Student: An arginine sits in a loop just past a short helix on this target, a ThiS family protein from Clostridia. How does an antibody Fv fit around it?

The target sequence is: MRVTVTFLGPAASFAGRTAAVLEVAAPATVKEILEVAANECGFRVDPAAWAVLLDGRGVPPEDWDACTVDQDCQLTVLPMLAGG

The starting Fv, numbered sequentially along each chain, is: VH: QVQLTESGPGLVAPSQSLSITCTVSGFSLSEYFVHWVRQPPGKGLEWLVVIFENGDEAYNSALKSRLSISKDNSKSQVFLKMNSLQTDDTAMYYCARPAGFMYWGQGTTLTVSS VL: DIELTQSPATLSVTPGDSVSLSCRASQSISKFLHWYQQKSHESPRLLIKYASTLESGIPSRFSGSGSGTDFTLSINSVETEDFGMYFCQQEYTLLTTFGGGTKLEIK

Predicted complex (target, then binder):
């Protein structure tokens, strides 16, 4: 499956790029998709630093291992907001 | 290996324009963005500009009127232009690529003197 | 724009002393702060990334702490090779900024 990842703010600096298009074997968890991004872009998976949106919906870090994707999707990675 | 190498004219007169080149290897400019940063002698680092992988640009607001950036993806080169040079533009100029840290070039010295 | 204020501007110490260098951000930057060492005529050398993660190959006498607005670089038992300039950098925004630096010099 094709996953488009958008990196916002410090996530873009960490990845060195603002976006990536990944080929990921379906099905995959959000964590597995993030690990593919880490391997391809130098991005590091850190549940304390990053918030993740899957097709515009937030996925809490405790759900990354369990949230499964089986079709093309969009993932947004951004900094965890204080007070949020 | 990721490498960045700056080259420039070394010495330039005041009021002139400058072009400094960053040549990169080990990564594609179509995929990764690059910063320019300068350091006047004995002083701290000052961020100048970034050019993104898609070609979008963002500038230090204090310097925006005198700076422009461009790139040639096929030549793996990033170009910094600075107009209306003054003696306080004398500095070491670096290009750098973020990757959770910064890959830095060796730097190139610009001296602005009459 | 995020301003980083480093203090003190200069630290004069004897080899073997332990020191702490401060970097304060004008707004919260979470942990997206890096520490660099720079010696004369050299590019900056990364010491600490993300406030507290020691870069590979950096001696363990260096450590970093803090989050939000207040950050500290600590050097236990300063060695003669540690004298030089130290800068903090924020990467919370794409328009990255740097502190003014702390000079560590021999007393």
């Amino acid at each position: 499956m094709r996953v488009t990842v958008t990196f916002l703010g410090p996530a873009a600096s960490f990845a060195g790029r603002t976006a990536a298009v990944l080929e990921v074997a379906a099905p995959a968890t959000v964590k597995e998709i993030l690990e593919v991004a880490a391997n391809e872009c130098g991005f590091r998976v850190d549940p304390a630093a990053w918030a993740v949106l899957l097709d515009g919906r937030g996925v809490p870090p405790e759900d990354w291992d369990a949230c499964t994707v089986d079709q093309d999707c969009q993932l947004t990675v951004l900094p965890m907001l204080a007070g949020g | 290996q990721v490498q960045l190498t700056e080259s420039g004219p070394g010495l330039v007169a005041p009021s002139q324009s400058l072009s400094i080149t960053c040549t990169v290897s080990g990564f594609s400019l179509s995929e990764y963005f690059v910063h320019w940063v300068r350091q006047p002698p004995g002083k701290g680092l000052e961020w100048l500009v970034v050019i993104f992988e898609n070609g979008d640009e963002a500038y230090n607001s204090a310097l925006k009127s005198r700076l422009s950036i461009s790139k040639d993806n096929s030549k793996s080169q990033v170009f910094l232009k600075m107009n209306s040079l003054q003696t306080d533009d004398t500095a070491m100029y670096y290009c750098a690529r973020p990757a959770g840290f910064m890959y830095w070039g060796q730097g190139t010295t610009l001296t602005v003197s009459s | 724009d995020i301003e980083l204020t480093q203090s003190p501007a200069t630290l004069s110490v004897t080899p073997g002393d332990s020191v702490s260098l401060s970097c304060r951000a004008s707004q919260s930057i979470s942990k997206f702060l890096h520490w660099y060492q720079q010696k004369s005529h050299e590019s900056p050398r990364l010491l600490i990334k993300y406030a507290s993660t020691l870069e590979s190959g950096i001696p363990s006498r260096f450590s970093g702490s803090g989050s939000g607005t207040d950050f500290t670089l600590s050097i236990n038992s300063v060695e003669t090779e540690d004298f030089g300039m130290y800068f903090c950098q924020q990467e919370y925004t794409l328009l990255t900024t740097f502190g003014g630096g702390t000079k560590l010099e021999i007393k």

Tutor: That is Arg17. VH covers its loop, while VL lies over the helix carrying Pro10, Ala12, Ser13 and Phe14. Every structure and outcome here is inferred from how a computer model rates the interface, not measured.

Student: What does VH E31D do?

Tutor: Predicted affinity is essentially unchanged, so the starting design remains the current lead. In CDR-H1, Glu31 only grazes the target's Gly16 and Arg17. The shorter aspartate rests against Arg17, to no evident benefit.

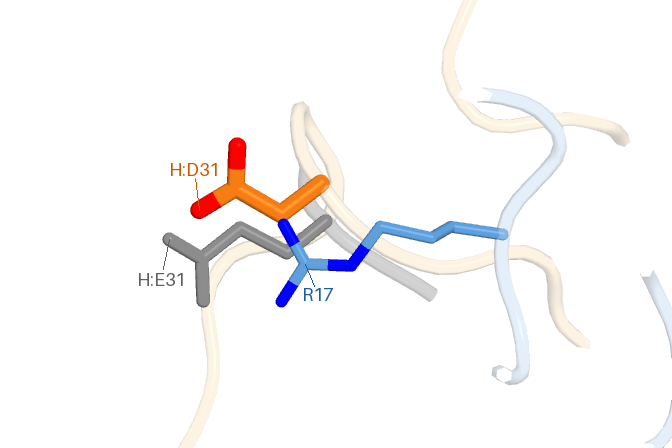
VH E31D beside target Arg17, with the old side chain gray, the new one orange and the target blue. These views use one predicted model apiece and draw its polar contacts as dashes; the discussion ignores those that don't recur across predictions.

Student: And VL F32Y, in CDR-L1?

Tutor: It is predicted to be harmless, but no improvement, and is not kept. Phe32 lies against the target's Pro10 and Trp50. Tyrosine holds only the Pro10 contact, yet seems an adequate aromatic substitute.

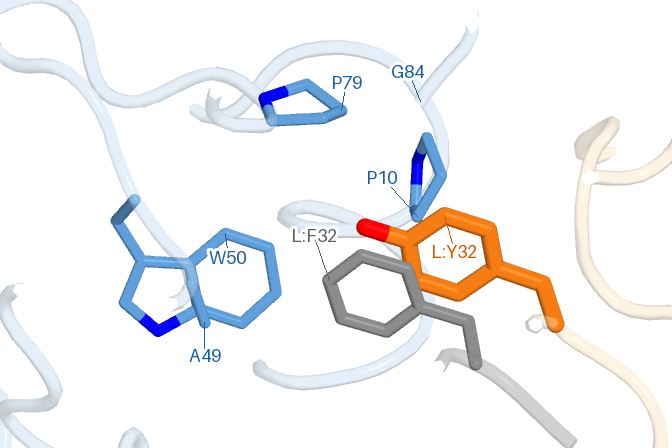
VL F32Y with target Pro10, Ala49 and Trp50.

Student: What about VH P98H, in CDR-H3?

Tutor: That variant ranks worse. Pro98 sits against the target's Ser13, whereas with histidine the complex cannot be placed reliably. A larger, polar ring may fit poorly here.

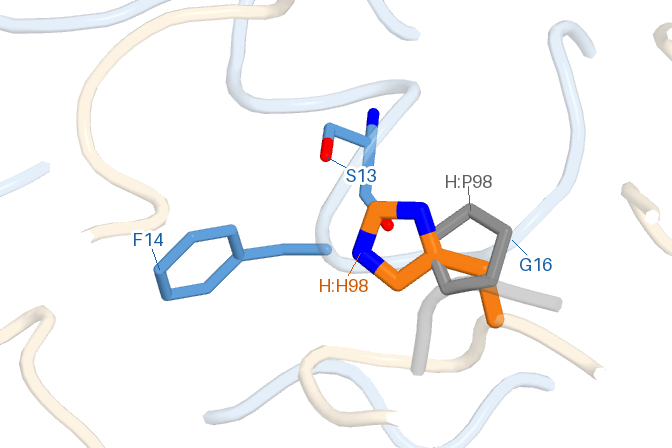
VH P98H with target Ser13, Phe14 and Gly16.

Student: And a nonpolar residue there, VH P98I?

Tutor: Predicted affinity decreases. Again an uncertain arrangement replaces proline's contact with Ser13. Polarity cannot be the whole story, so shape may matter too.

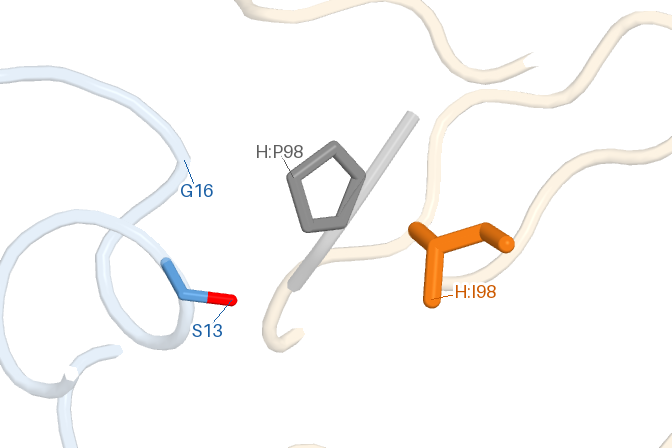
VH P98I with target Ser13 and Gly16.

Student: How does VL F32L + Y50R + L94A fare?

Tutor: It is a poorer predicted binder. These positions, one in each VL CDR, originally cover the target's Pro10 and Trp50, Phe14, and Ala12, respectively. The variant has no dependable placement. Losing so much hydrophobic surface is a plausible cause, but no single swap can be blamed.

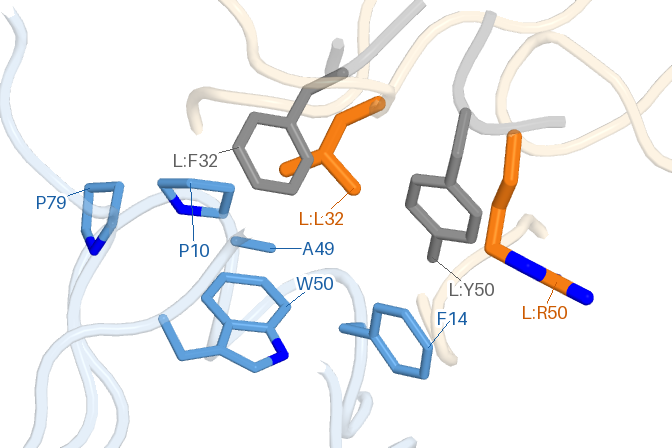
VL F32L + Y50R, laid onto the earlier design's pose, with target Pro10, Phe14 and Trp50.

Student: What happens with VH E53D + P98L and VL E91L together?

Tutor: Predicted affinity increases, making this the current lead. In CDR-H2, Asp53 keeps glutamate's packing on the target's Arg17 and Thr18 and its hydrogen bonds to Thr18, but drops the bond to Ala19's backbone. VH Leu98 only brushes Ser13. In CDR-L3, Leu91 retains the Ser13 contact, adds a backbone hydrogen bond to it and reaches Phe14, a natural partner for leucine.

Elsewhere, VH Tyr32 leaves Gly16 and hydrogen-bonds to Arg17, while VH Phe101 settles on Cys41 and Gly42. The credit belongs to the three swaps jointly.

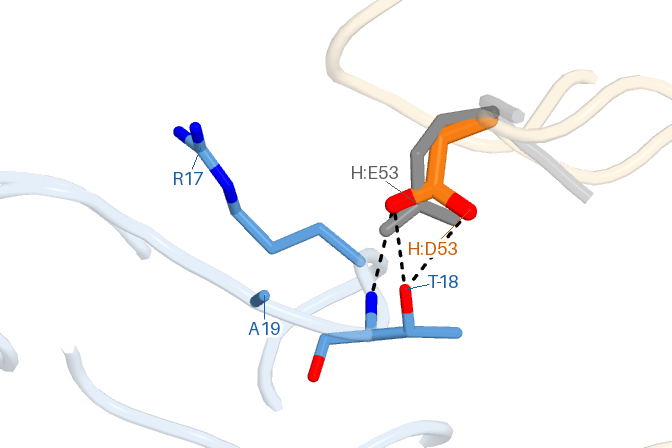
VH E53D with target Arg17, Thr18 and Ala19.

Student: From there, what about VH D53P?

Tutor: The predicted effect is strongly negative. Asp53 hydrogen-bonds to the side chain and backbone of the target's Thr18, and with proline no trustworthy arrangement emerges. Proline's side chain cannot make those bonds, and it may also distort CDR-H2.

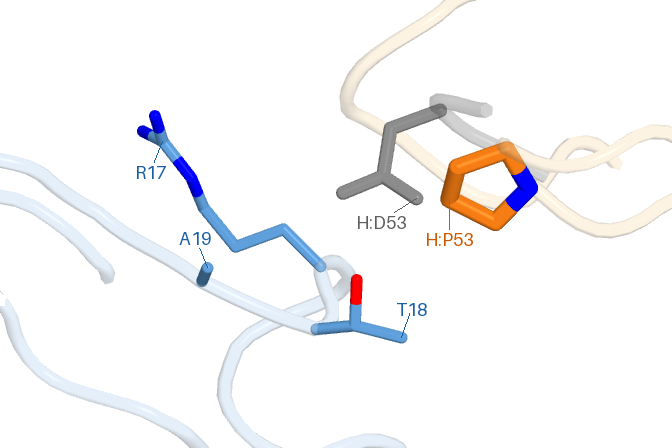
VH D53P with target Arg17, Thr18 and Ala19.

Student: And VH D53Y with VL F32I + T53F?

Tutor: It ranks far worse. In the current lead, VH Asp53 bonds to Thr18, VL Phe32 leans on Trp50, and VL Thr53 in CDR-L2 skims Arg44. The variant's position on the target is unresolved. Losing the aspartate may contribute, though the swaps cannot be separated.

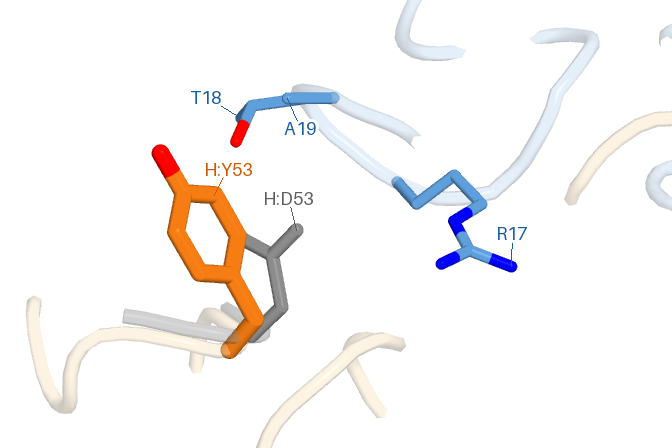
VH D53Y, laid onto the earlier design's pose, with target Arg17, Thr18 and Ala19.

Student: What does histidine do in this background, as VH L98H?

Tutor: It is predicted to be harmful. Where leucine hardly meets Ser13, histidine hydrogen-bonds to the backbone of the target's Ser13 and Phe14 and packs against Phe14. However, VH Phe101 loses Cys41 and Gly42. The new bonds may come at the cost of shifting CDR-H3.

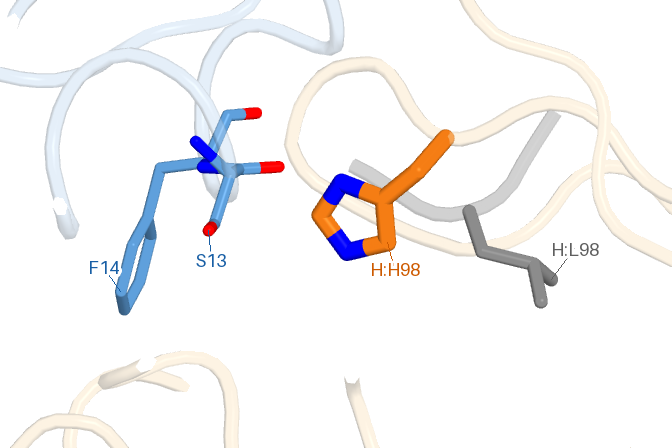
VH L98H with target Ser13 and Phe14.

Student: How about VH E31D + F101S with VL L94I?

Tutor: Predicted affinity decreases sharply. Beforehand, VH Glu31 has a backbone hydrogen bond to Arg17, VH Phe101 covers Cys41 and Gly42, and VL Leu94 touches Ala12 and Ser13, with a backbone bond to the latter. Afterward, no convincing complex forms in the model. Removing the phenyl ring is the most drastic change, but it is not isolated here.

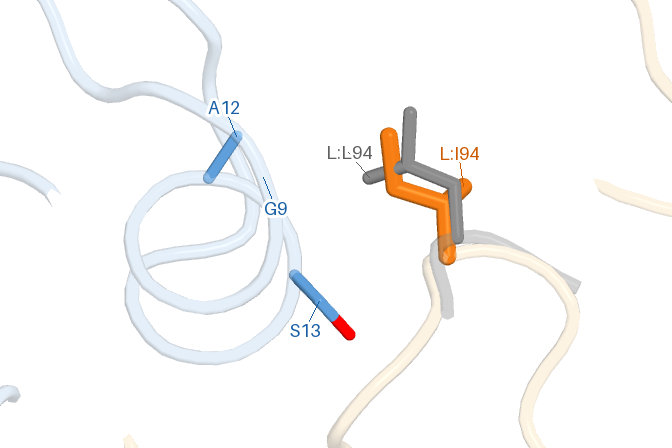
VL L94I with target Gly9, Ala12 and Ser13.

Student: What about VH E31Y?

Tutor: This variant ranks worse. Tyrosine preserves the backbone hydrogen bond to the target's Arg17 and adds packing against it, so the contacts don't explain the decline. Losing a negative charge near the arginine might.

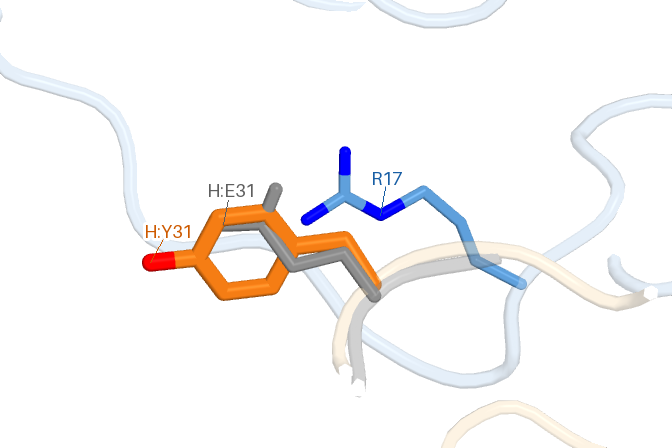
VH E31Y with target Arg17.

Student: And VH F101N?

Tutor: The predicted effect is negative. In CDR-H3, Phe101 spans the target's Cys41, at a helix end, and Gly42. Asparagine touches only Gly42, and is probably too small or too polar to cover the cysteine.

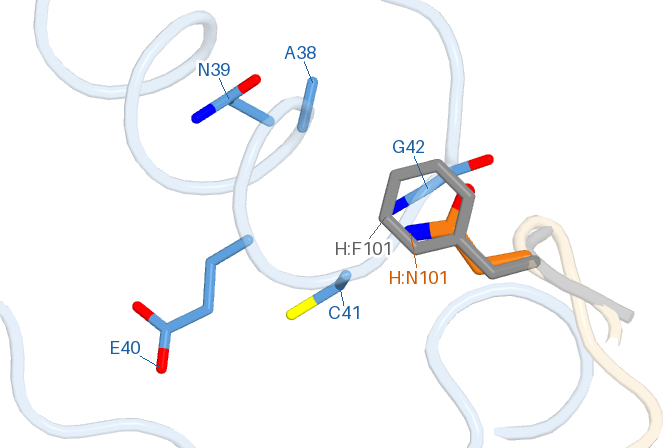
VH F101N with target Glu40, Cys41 and Gly42.

Student: What comes of VH A99G, in the same loop?

Tutor: It gives a better predicted binder, which becomes the current lead. Ala99 lightly brushes the target from Ser13 through Gly16, and glycine brushes just Ser13 and Phe14. Those contacts don't account for the gain. Perhaps removing the methyl group lets CDR-H3 settle more comfortably.

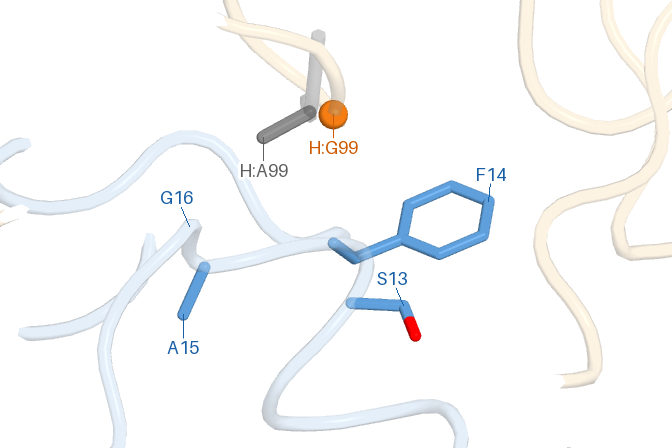
VH A99G with target Ser13, Phe14, Ala15 and Gly16.

Student: How does VH F101Q compare?

Tutor: Predicted affinity decreases. Like asparagine, glutamine keeps the target's Gly42 and loses Cys41. Since a longer amide also falls short, the patch seems to prefer a broad, nonpolar face.

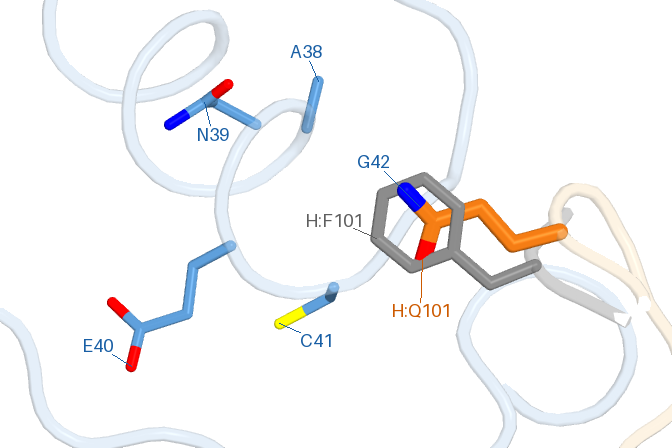
VH F101Q with target Glu40, Cys41 and Gly42.

Student: What about VH E31D + A58G?

Tutor: The pair is predicted to be helpful and becomes the current lead. Glu31 is by now only grazing the target's Gly16 and Arg17. Asp31 packs against Arg17, with a salt bridge and a backbone hydrogen bond. Position 58, in CDR-H2, has no lasting target contact as either residue.

The charge pairing is an appealing explanation, but E31D alone was neutral in the starting design. Gly58 or the intervening swaps may matter too.

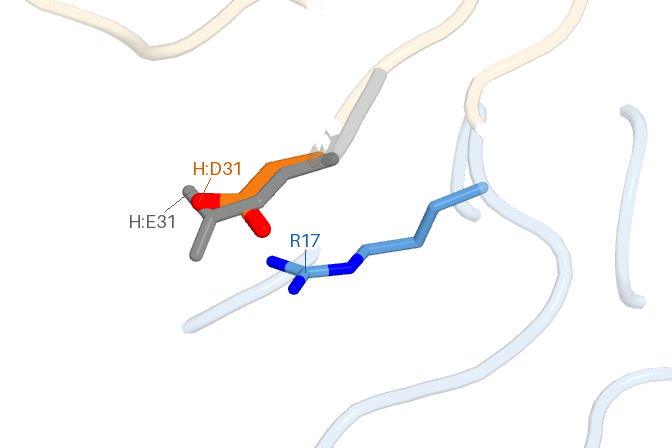
VH E31D with target Arg17.

Student: And VL L94I on its own?

Tutor: It ranks better and is carried forward. In CDR-L3, leucine and isoleucine both lie against the target's Ala12 and Ser13, so any improvement in fit is subtler than the contacts show. This swap also appeared in the poorly ranked variant with VH F101S, so a combination can evidently hide a useful change.

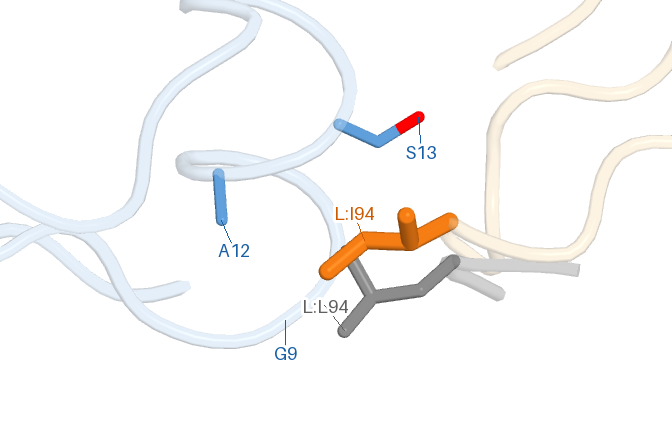
VL L94I with target Gly9, Ala12 and Ser13.

Student: Where does that leave the design?

Tutor: That variant is the best overall, carrying VH E31D + E53D + A58G + P98L + A99G and VL E91L + L94I. It ranks far better than the start, and its predicted interface is confident.

Its sequence is: VH: QVQLTESGPGLVAPSQSLSITCTVSGFSLSDYFVHWVRQPPGKGLEWLVVIFDNGDEGYNSALKSRLSISKDNSKSQVFLKMNSLQTDDTAMYYCARLGGFMYWGQGTTLTVSS VL: DIELTQSPATLSVTPGDSVSLSCRASQSISKFLHWYQQKSHESPRLLIKYASTLESGIPSRFSGSGSGTDFTLSINSVETEDFGMYFCQQLYTILTTFGGGTKLEIK

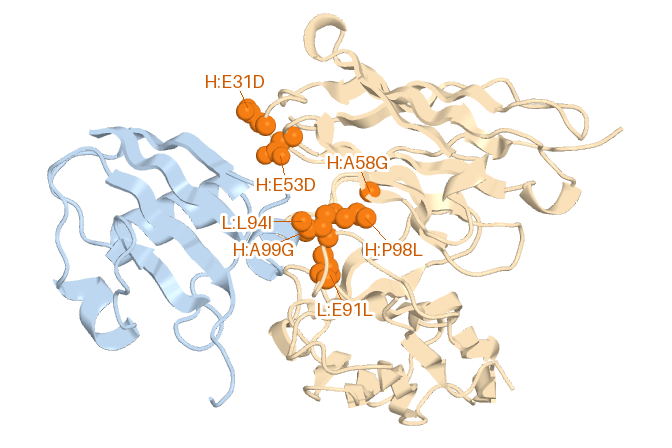
The final complex, with the target pale blue, the binder pale orange and the side chains that differ from the start as orange spheres.

Student: So what does this target want from a binder?

Tutor: Around the target's Arg17 and Thr18, the predictions favor short acids at VH 31 and 53, supplying a salt bridge and hydrogen bonds. VH Tyr32 and Phe33 add aromatic packing, and Phe33 pairs its backbone with Gly16.

On the helix, they favor hydrophobic cover. VL Phe32, His34, Tyr50 and Leu91 surround the target's Phe14, while VL Ile94 meets Ala12 and Ser13. In CDR-H3, they favor glycine at VH 99, beside the backbone bond from Gly100 to Phe14, and phenylalanine at VH 101 over Cys41 and Gly42.

They disfavor polar replacements at VH 101, proline at VH 53, tyrosine at VH 31, histidine or isoleucine at VH 98, and stripping several VL hydrophobic contacts at once. Extra contacts at one position can still accompany lower predicted affinity, especially when another part of the interface lets go.